Client: The target is a bacterial SCP orthologue domain-containing protein from Actinomycetes.

Target sequence: MPSKPTAAQRRYAALRSALDDQLAALGEAPHSGPDRPAPVLEACARAVLLARERGREPQRAALKAVVRGSLAELAERFPGHALEVRVPPYGAVQCLEGPRHTRGTPPGVVETDPLTWTALAAGELGWAEAADTHRVSASGVRADLSPLLPLWPPGPPRDPGPGNSR

Starting minibinder sequence: SLEEAVEEILEGIRKDLEEVDEPEEIKEEAYELFKEFFETSILEGDDEKAEKIFKEIDKKLKKYKEIYDIFIYNLQYLVIL

The predicted pose of the binder on its target:
Amino acid sequence: MPSKPTAAQRRYAALRSALDDQLAALGEAPHSGPDRPAPVLEACARAVLLARERGREPQRAALKAVVRGSLAELAERFPGHALEVRVPPYGAVQCLEGPRHTRGTPPGVVETDPLTWTALAAGELGWAEAADTHRVSASGVRADLSPLLPLWPPGPPRDPGPGNSR
Amino acid sequence: SLEEAVEEILEGIRKDLEEVDEPEEIKEEAYELFKEFFETSILEGDDEKAEKIFKEIDKKLKKYKEIYDIFIYNLQYLVIL
């Protein structure tokens, strides 16, 4: 009998399916980058943002997969309990080393909507702009995502900066 | 199993709500809405329905900060399942 897929395998299968469907809905070429979680997650985030840029609603499955995958990535890179990042209805994580929060009163809290979170994660919206335009709610001394974002650098440069071609 | 995961989430929610200083009627309504949300999200996989339930949670319960924080805290399980 086949073994059951792990949670990570189920999450990746859902993410890849969501990416493929979102690209097809946009009339874009299928994903041609690596078939691994991080590149696929970034590609899905960018496909979601492309849909929004074109005035279309991103597919719910794609937005959900991006939010959950990127929150998992944030917590993996910056484990801890000092900051809670909330992106309802799809997920939340705790991250950043520091003092434990008390029940119901974390030391730092950031809450935002799925599309704003996706734009922050992809680096298409800066933290300062998101805060200044009230697209995020941030409270507490640790509620500043700017040192943690973006999760994915801009695409590889075609030409590296001056004097740094190696 | 997913059913076992939902049972654990709901048991945690019930335990946390017992400690909240709000009327029992509100805590009971919160529990039923949270239960419907997590069952819909995890067992049925009906994201459109889950979003509608979330909007009702947000509208009715966001003003009860301690109760709302219990809901949001448990969204972390949607990330790992």

Consultant: All structures and binding outcomes here are computer predictions, not measurements.

Client: The first step is p.Phe37Arg, in the binder's second helix. What happens?

Consultant: Predicted affinity is much lower. Phe37 rests against target Pro89. Arginine hydrogen-bonds to that proline's backbone but brings a positive charge near target Arg68, and binder Val79 loses its backbone hydrogen bond to target Arg11. Lost ring packing and repulsion probably both count. The starting design remains the template, our best so far.

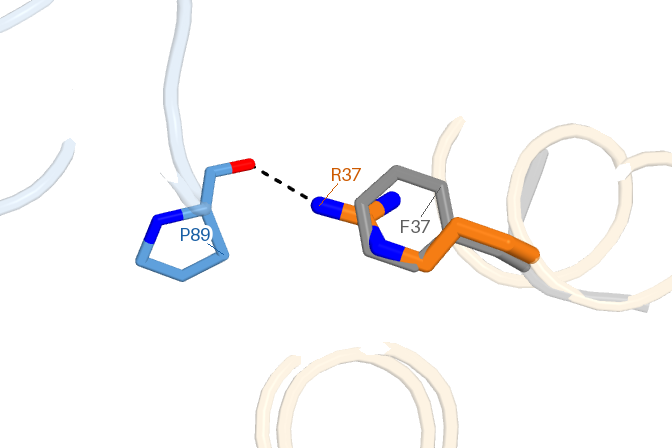
Binder p.Phe37Arg beside target Pro89, with the old side chain gray, the new one orange and target residues blue. The close-ups each come from a single predicted structure, whose polar contacts are dashed; the text goes by what most predictions agree on, which may be fewer bonds.

Client: What about p.Leu78Phe, in the fourth helix?

Consultant: It is predicted to be neutral. Leucine touches target Arg68 and Tyr90, while phenylalanine keeps only Arg68. Binder Gln76 gains contact with target Ala92 as binder Val79 loses target Gly91, perhaps an even exchange. The template stays.

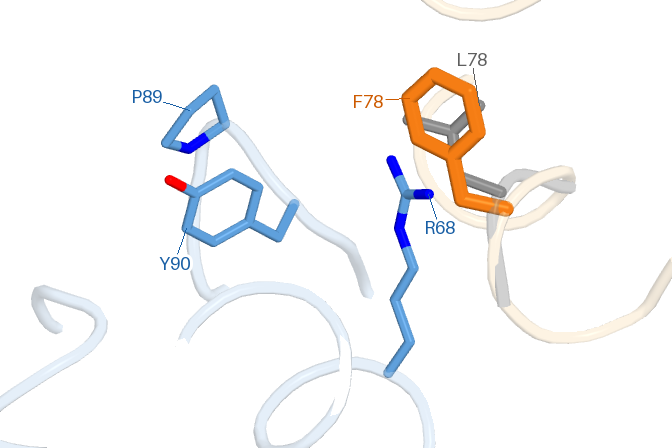
Binder p.Leu78Phe with target Arg68, Pro89 and Tyr90.

Client: And p.Lys62Leu/p.Leu78Phe?

Consultant: The pair is predicted to be tolerated, with no gain, and is not kept. Phe78 behaves as before, and binder position 62, in the third helix, gives up its salt bridge to target Glu111. Since p.Leu78Phe alone changes little, that bridge seems dispensable.

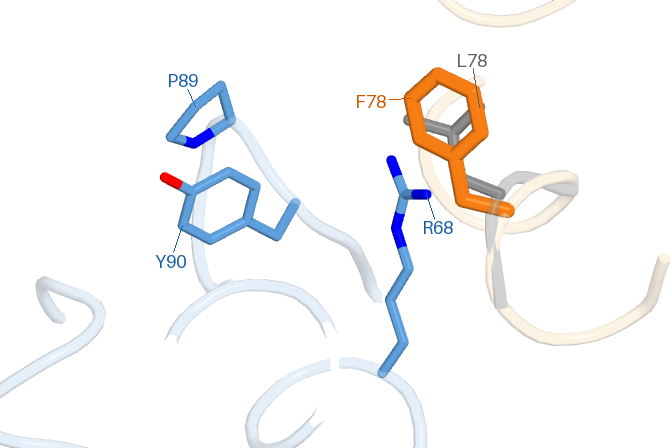
Binder p.Leu78Phe, from the paired mutations, near target Arg68, Pro89 and Tyr90.

Client: How does p.Tyr73Ile fare?

Consultant: Predicted affinity is about the same, so the template stands. This fourth-helix tyrosine only grazes target Glu84 and Gln94, and isoleucine still brushes Glu84. There is apparently little to lose.

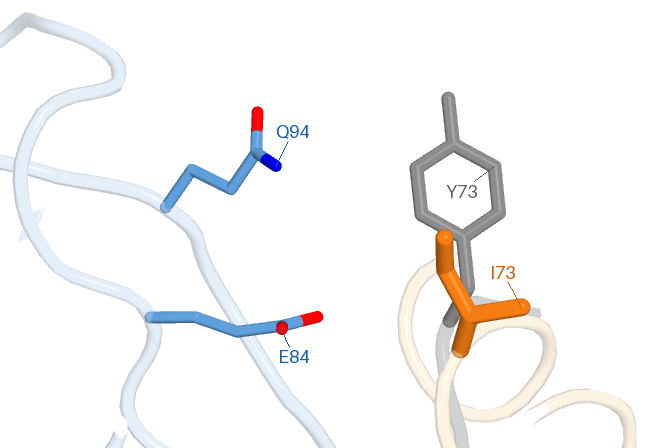
Binder p.Tyr73Ile with target Glu84 and Gln94.

Client: What does p.Phe37Ile do?

Consultant: It is predicted to be strongly deleterious and is dropped. Isoleucine makes no lasting contact with target Pro89, and binder Val79 again loses its bond to target Arg11. Hydrophobicity alone seems insufficient. Aromatic faces stack well against proline rings, and neither isoleucine nor arginine offers one.

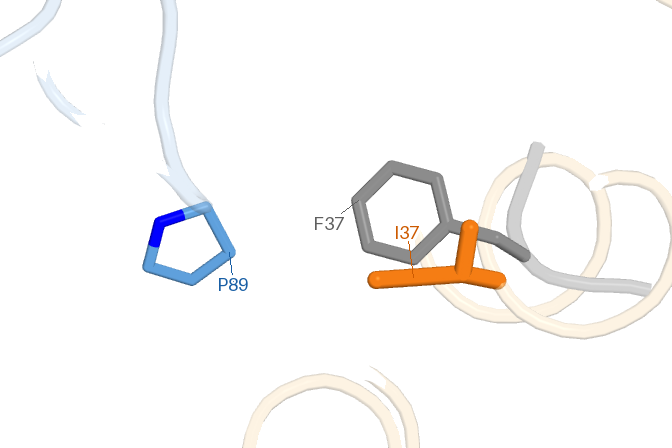
Binder p.Phe37Ile beside target Pro89.

Client: And p.Phe54Thr, in the third helix?

Consultant: That is predicted to diminish binding, so it is left out. Phe54 covers target Pro88 and Pro89, whereas threonine reaches only Pro89. The smaller, more polar side chain probably leaves part of this nonpolar loop uncovered.

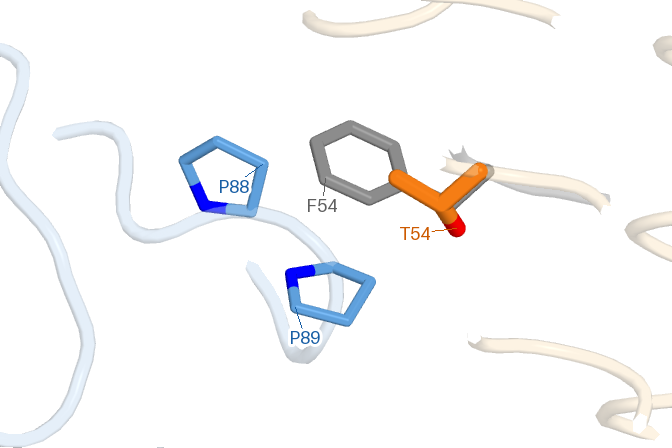
Binder p.Phe54Thr with target Pro88 and Pro89.

Client: What comes of p.Phe34Met/p.Phe54Tyr?

Consultant: This step is predicted to boost binding and becomes the template. Tyr54 preserves the aromatic contact with target Pro88 and Pro89, while binder position 34, in the second helix, has no stable target contact before or after. Binder Tyr68 gains a hydrogen bond to target Glu111, and the backbone bond to target Arg11 passes from binder Val79 to Ile80. The binder may settle a little differently, but neither mutation can be credited alone.

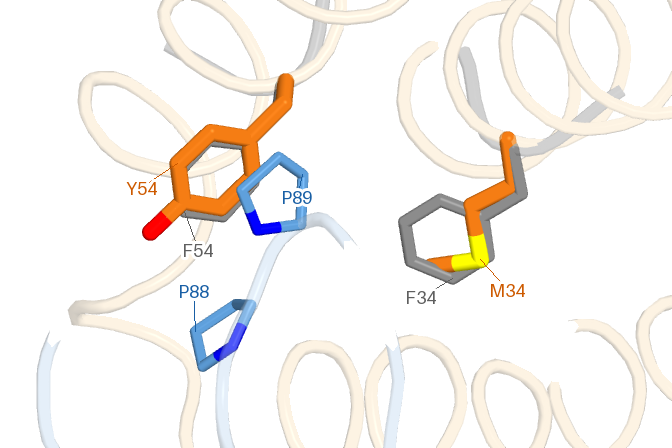
Binder p.Phe34Met/p.Phe54Tyr with target Pro88 and Pro89.

Client: What about p.Leu75Tyr, in the fourth helix?

Consultant: It is predicted to be severely damaging and is discarded. Leucine lies against target Pro88, Pro89 and Gly91, and tyrosine adds Ala92. However, binder Phe37 and Ile72 lose target Pro89 and Pro88 respectively, and binder Tyr68 loses its hydrogen bond to target Glu111. The bulky ring probably pushes its neighbours away from the target.

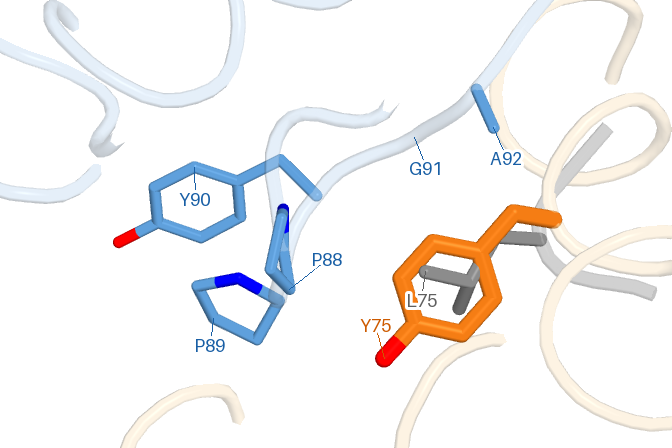
Binder p.Leu75Tyr with target residues Pro88 through Ala92.

Client: And p.Ile72Ala, in the same helix?

Consultant: Predicted affinity is higher, and this becomes the template. Isoleucine touches target Arg86 and Pro88, while alanine keeps only Arg86. Target Arg68 now meets binder Val79 instead of Leu78, and binder Leu75 loses target Pro89. These contacts do not readily explain the gain, though a smaller side chain may let the helix seat more comfortably.

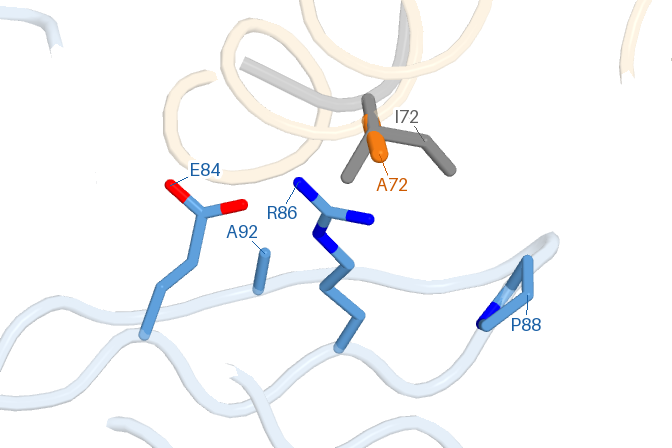
Binder p.Ile72Ala with target Glu84, Arg86, Pro88 and Ala92.

Client: What does p.Glu66Lys do?

Consultant: The charge reversal is predicted to be neutral and is not adopted. Neither side chain at this fourth-helix position steadily touches the target, which probably explains the indifference.

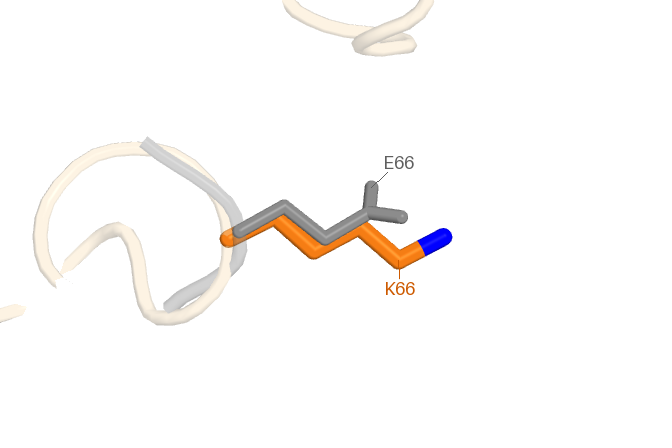
Binder p.Glu66Lys, with no target residue near enough to show.

Client: How about p.Val79Ile?

Consultant: Predicted affinity is essentially unchanged, so valine stays. Late in the fourth helix, it nestles among target Arg68, Leu71, Ala72 and Gly91, and in this template its backbone bonds to target Arg11. Isoleucine retains all but the target's Ala72, suggesting that the extra carbon fits but adds nothing.

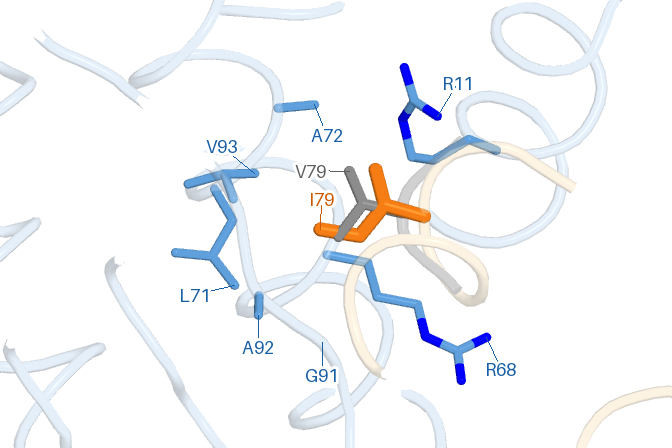
Binder p.Val79Ile among target Arg11, Arg68, Leu71, Ala72 and Gly91 through Val93.

Client: And p.Leu78Tyr?

Consultant: Predicted affinity is lower, and the template keeps leucine. Both side chains touch target Tyr90, but with tyrosine, binder Val79 loses target Arg68 and Gly91, and binder Asp58 comes near the like-charged target Glu111. The cost appears to be indirect.

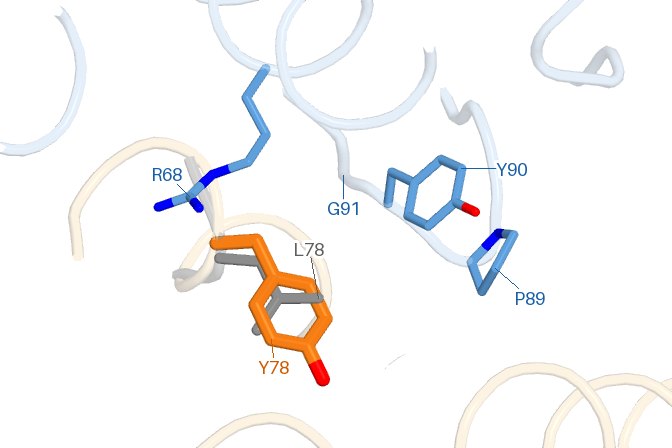
Binder p.Leu78Tyr with target Arg68, Pro89, Tyr90 and Gly91.

Client: What happens with p.Gln76Phe, also in the fourth helix?

Consultant: It is predicted to be tolerated, without displacing the template. The side chain's contact shifts from target Ala92 to Val93. Binder Leu78 gains a backbone hydrogen bond to target Arg68 while binder Val79 loses touch with that arginine, so the changes may cancel.

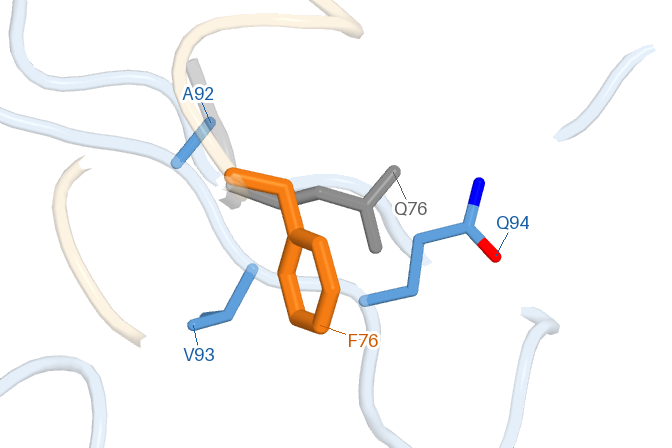
Binder p.Gln76Phe with target Ala92, Val93 and Gln94.

Client: How does p.Leu75Met fare?

Consultant: This one is predicted to be neutral, and leucine remains. Methionine keeps target Pro88 and Gly91 and adds Pro89 and Ala92, while binder Gln76 loses that alanine. A flexible chain presumably adapts where a rigid tyrosine ring cannot, although the tyrosine step uses an earlier template.

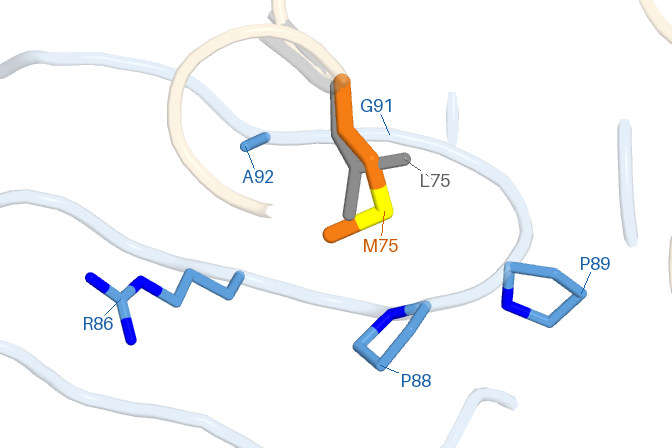
Binder p.Leu75Met with target Arg86, Pro88, Pro89, Gly91 and Ala92.

Client: What about p.Asp69Tyr/p.Leu78Trp?

Consultant: Together they are predicted to diminish binding greatly, and neither is kept. In the fourth helix, Tyr69 replaces a salt bridge to target Arg86 with simple packing. Trp78 touches target Arg68 instead of Tyr90, and binder Val79 loses target Arg68 and Gly91. The lost charge pair, the added bulk or both could be responsible.

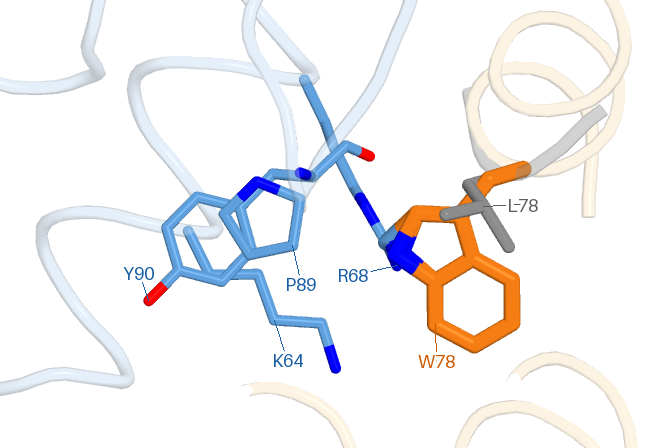
Binder p.Leu78Trp with target Lys64, Arg68, Pro89 and Tyr90.

Client: And p.Asp47Glu/p.Gln76Arg?

Consultant: Predicted affinity is about level, so the template holds. In the third helix, Glu47 keeps aspartate's contact with target Arg60 and salt bridge to Lys64, and also bridges to Arg68. Binder Arg76 only skims target Ala92, which glutamine rests against, and binder Val79 loses target Arg68. Those losses may offset the new bridge.

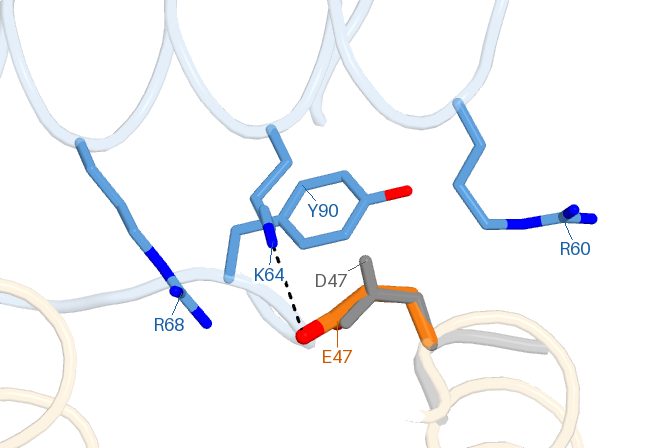
Binder p.Asp47Glu with target Arg60, Lys64, Arg68 and Tyr90.

Client: Which design is best overall?

Consultant: The one carrying p.Phe34Met/p.Phe54Tyr/p.Ile72Ala. Its predicted affinity is much higher than the starting design's, and its interface is modelled with confidence.

Final sequence: SLEEAVEEILEGIRKDLEEVDEPEEIKEEAYELMKEFFETSILEGDDEKAEKIYKEIDKKLKKYKEIYDIFAYNLQYLVIL

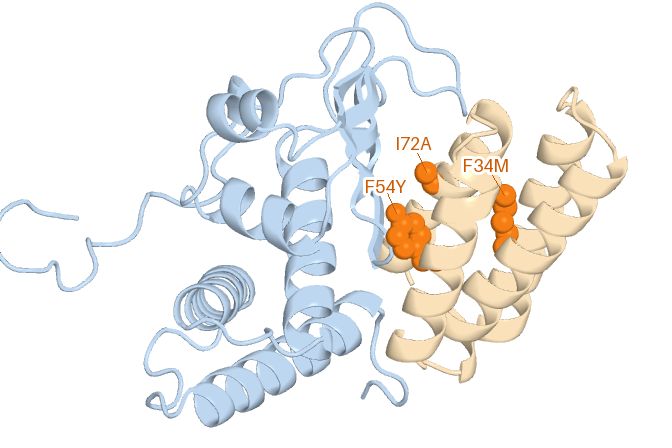
The final complex, with the target pale blue, the binder pale orange and side chains that differ from the start as orange spheres.

Client: So what does this target want from a binder?

Consultant: The predictions favor aromatic rings against the target's Pro88 and Pro89 loop: phenylalanine at binder position 37, and tyrosine or phenylalanine at 54. Along the binder's fourth helix they favor a small alanine at 72, leucine or methionine at 75, leucine or phenylalanine at 78, and valine or isoleucine at 79, beside target Arg68, Leu71 and Gly91.

Around that core, binder Asp47, Glu51 and Asp69 pair with target Lys64, Arg60 and Arg86 respectively, and binder Tyr68 hydrogen-bonds to target Glu111, though no step isolates their worth. Binder positions 62, 66, 73 and 76 appear more forgiving.

The predictions argue against removing the rings at binder positions 37 and 54, placing tyrosine at 75 or 78, or combining Tyr69 with Trp78. A larger side chain can gain a contact of its own while costing its neighbours theirs.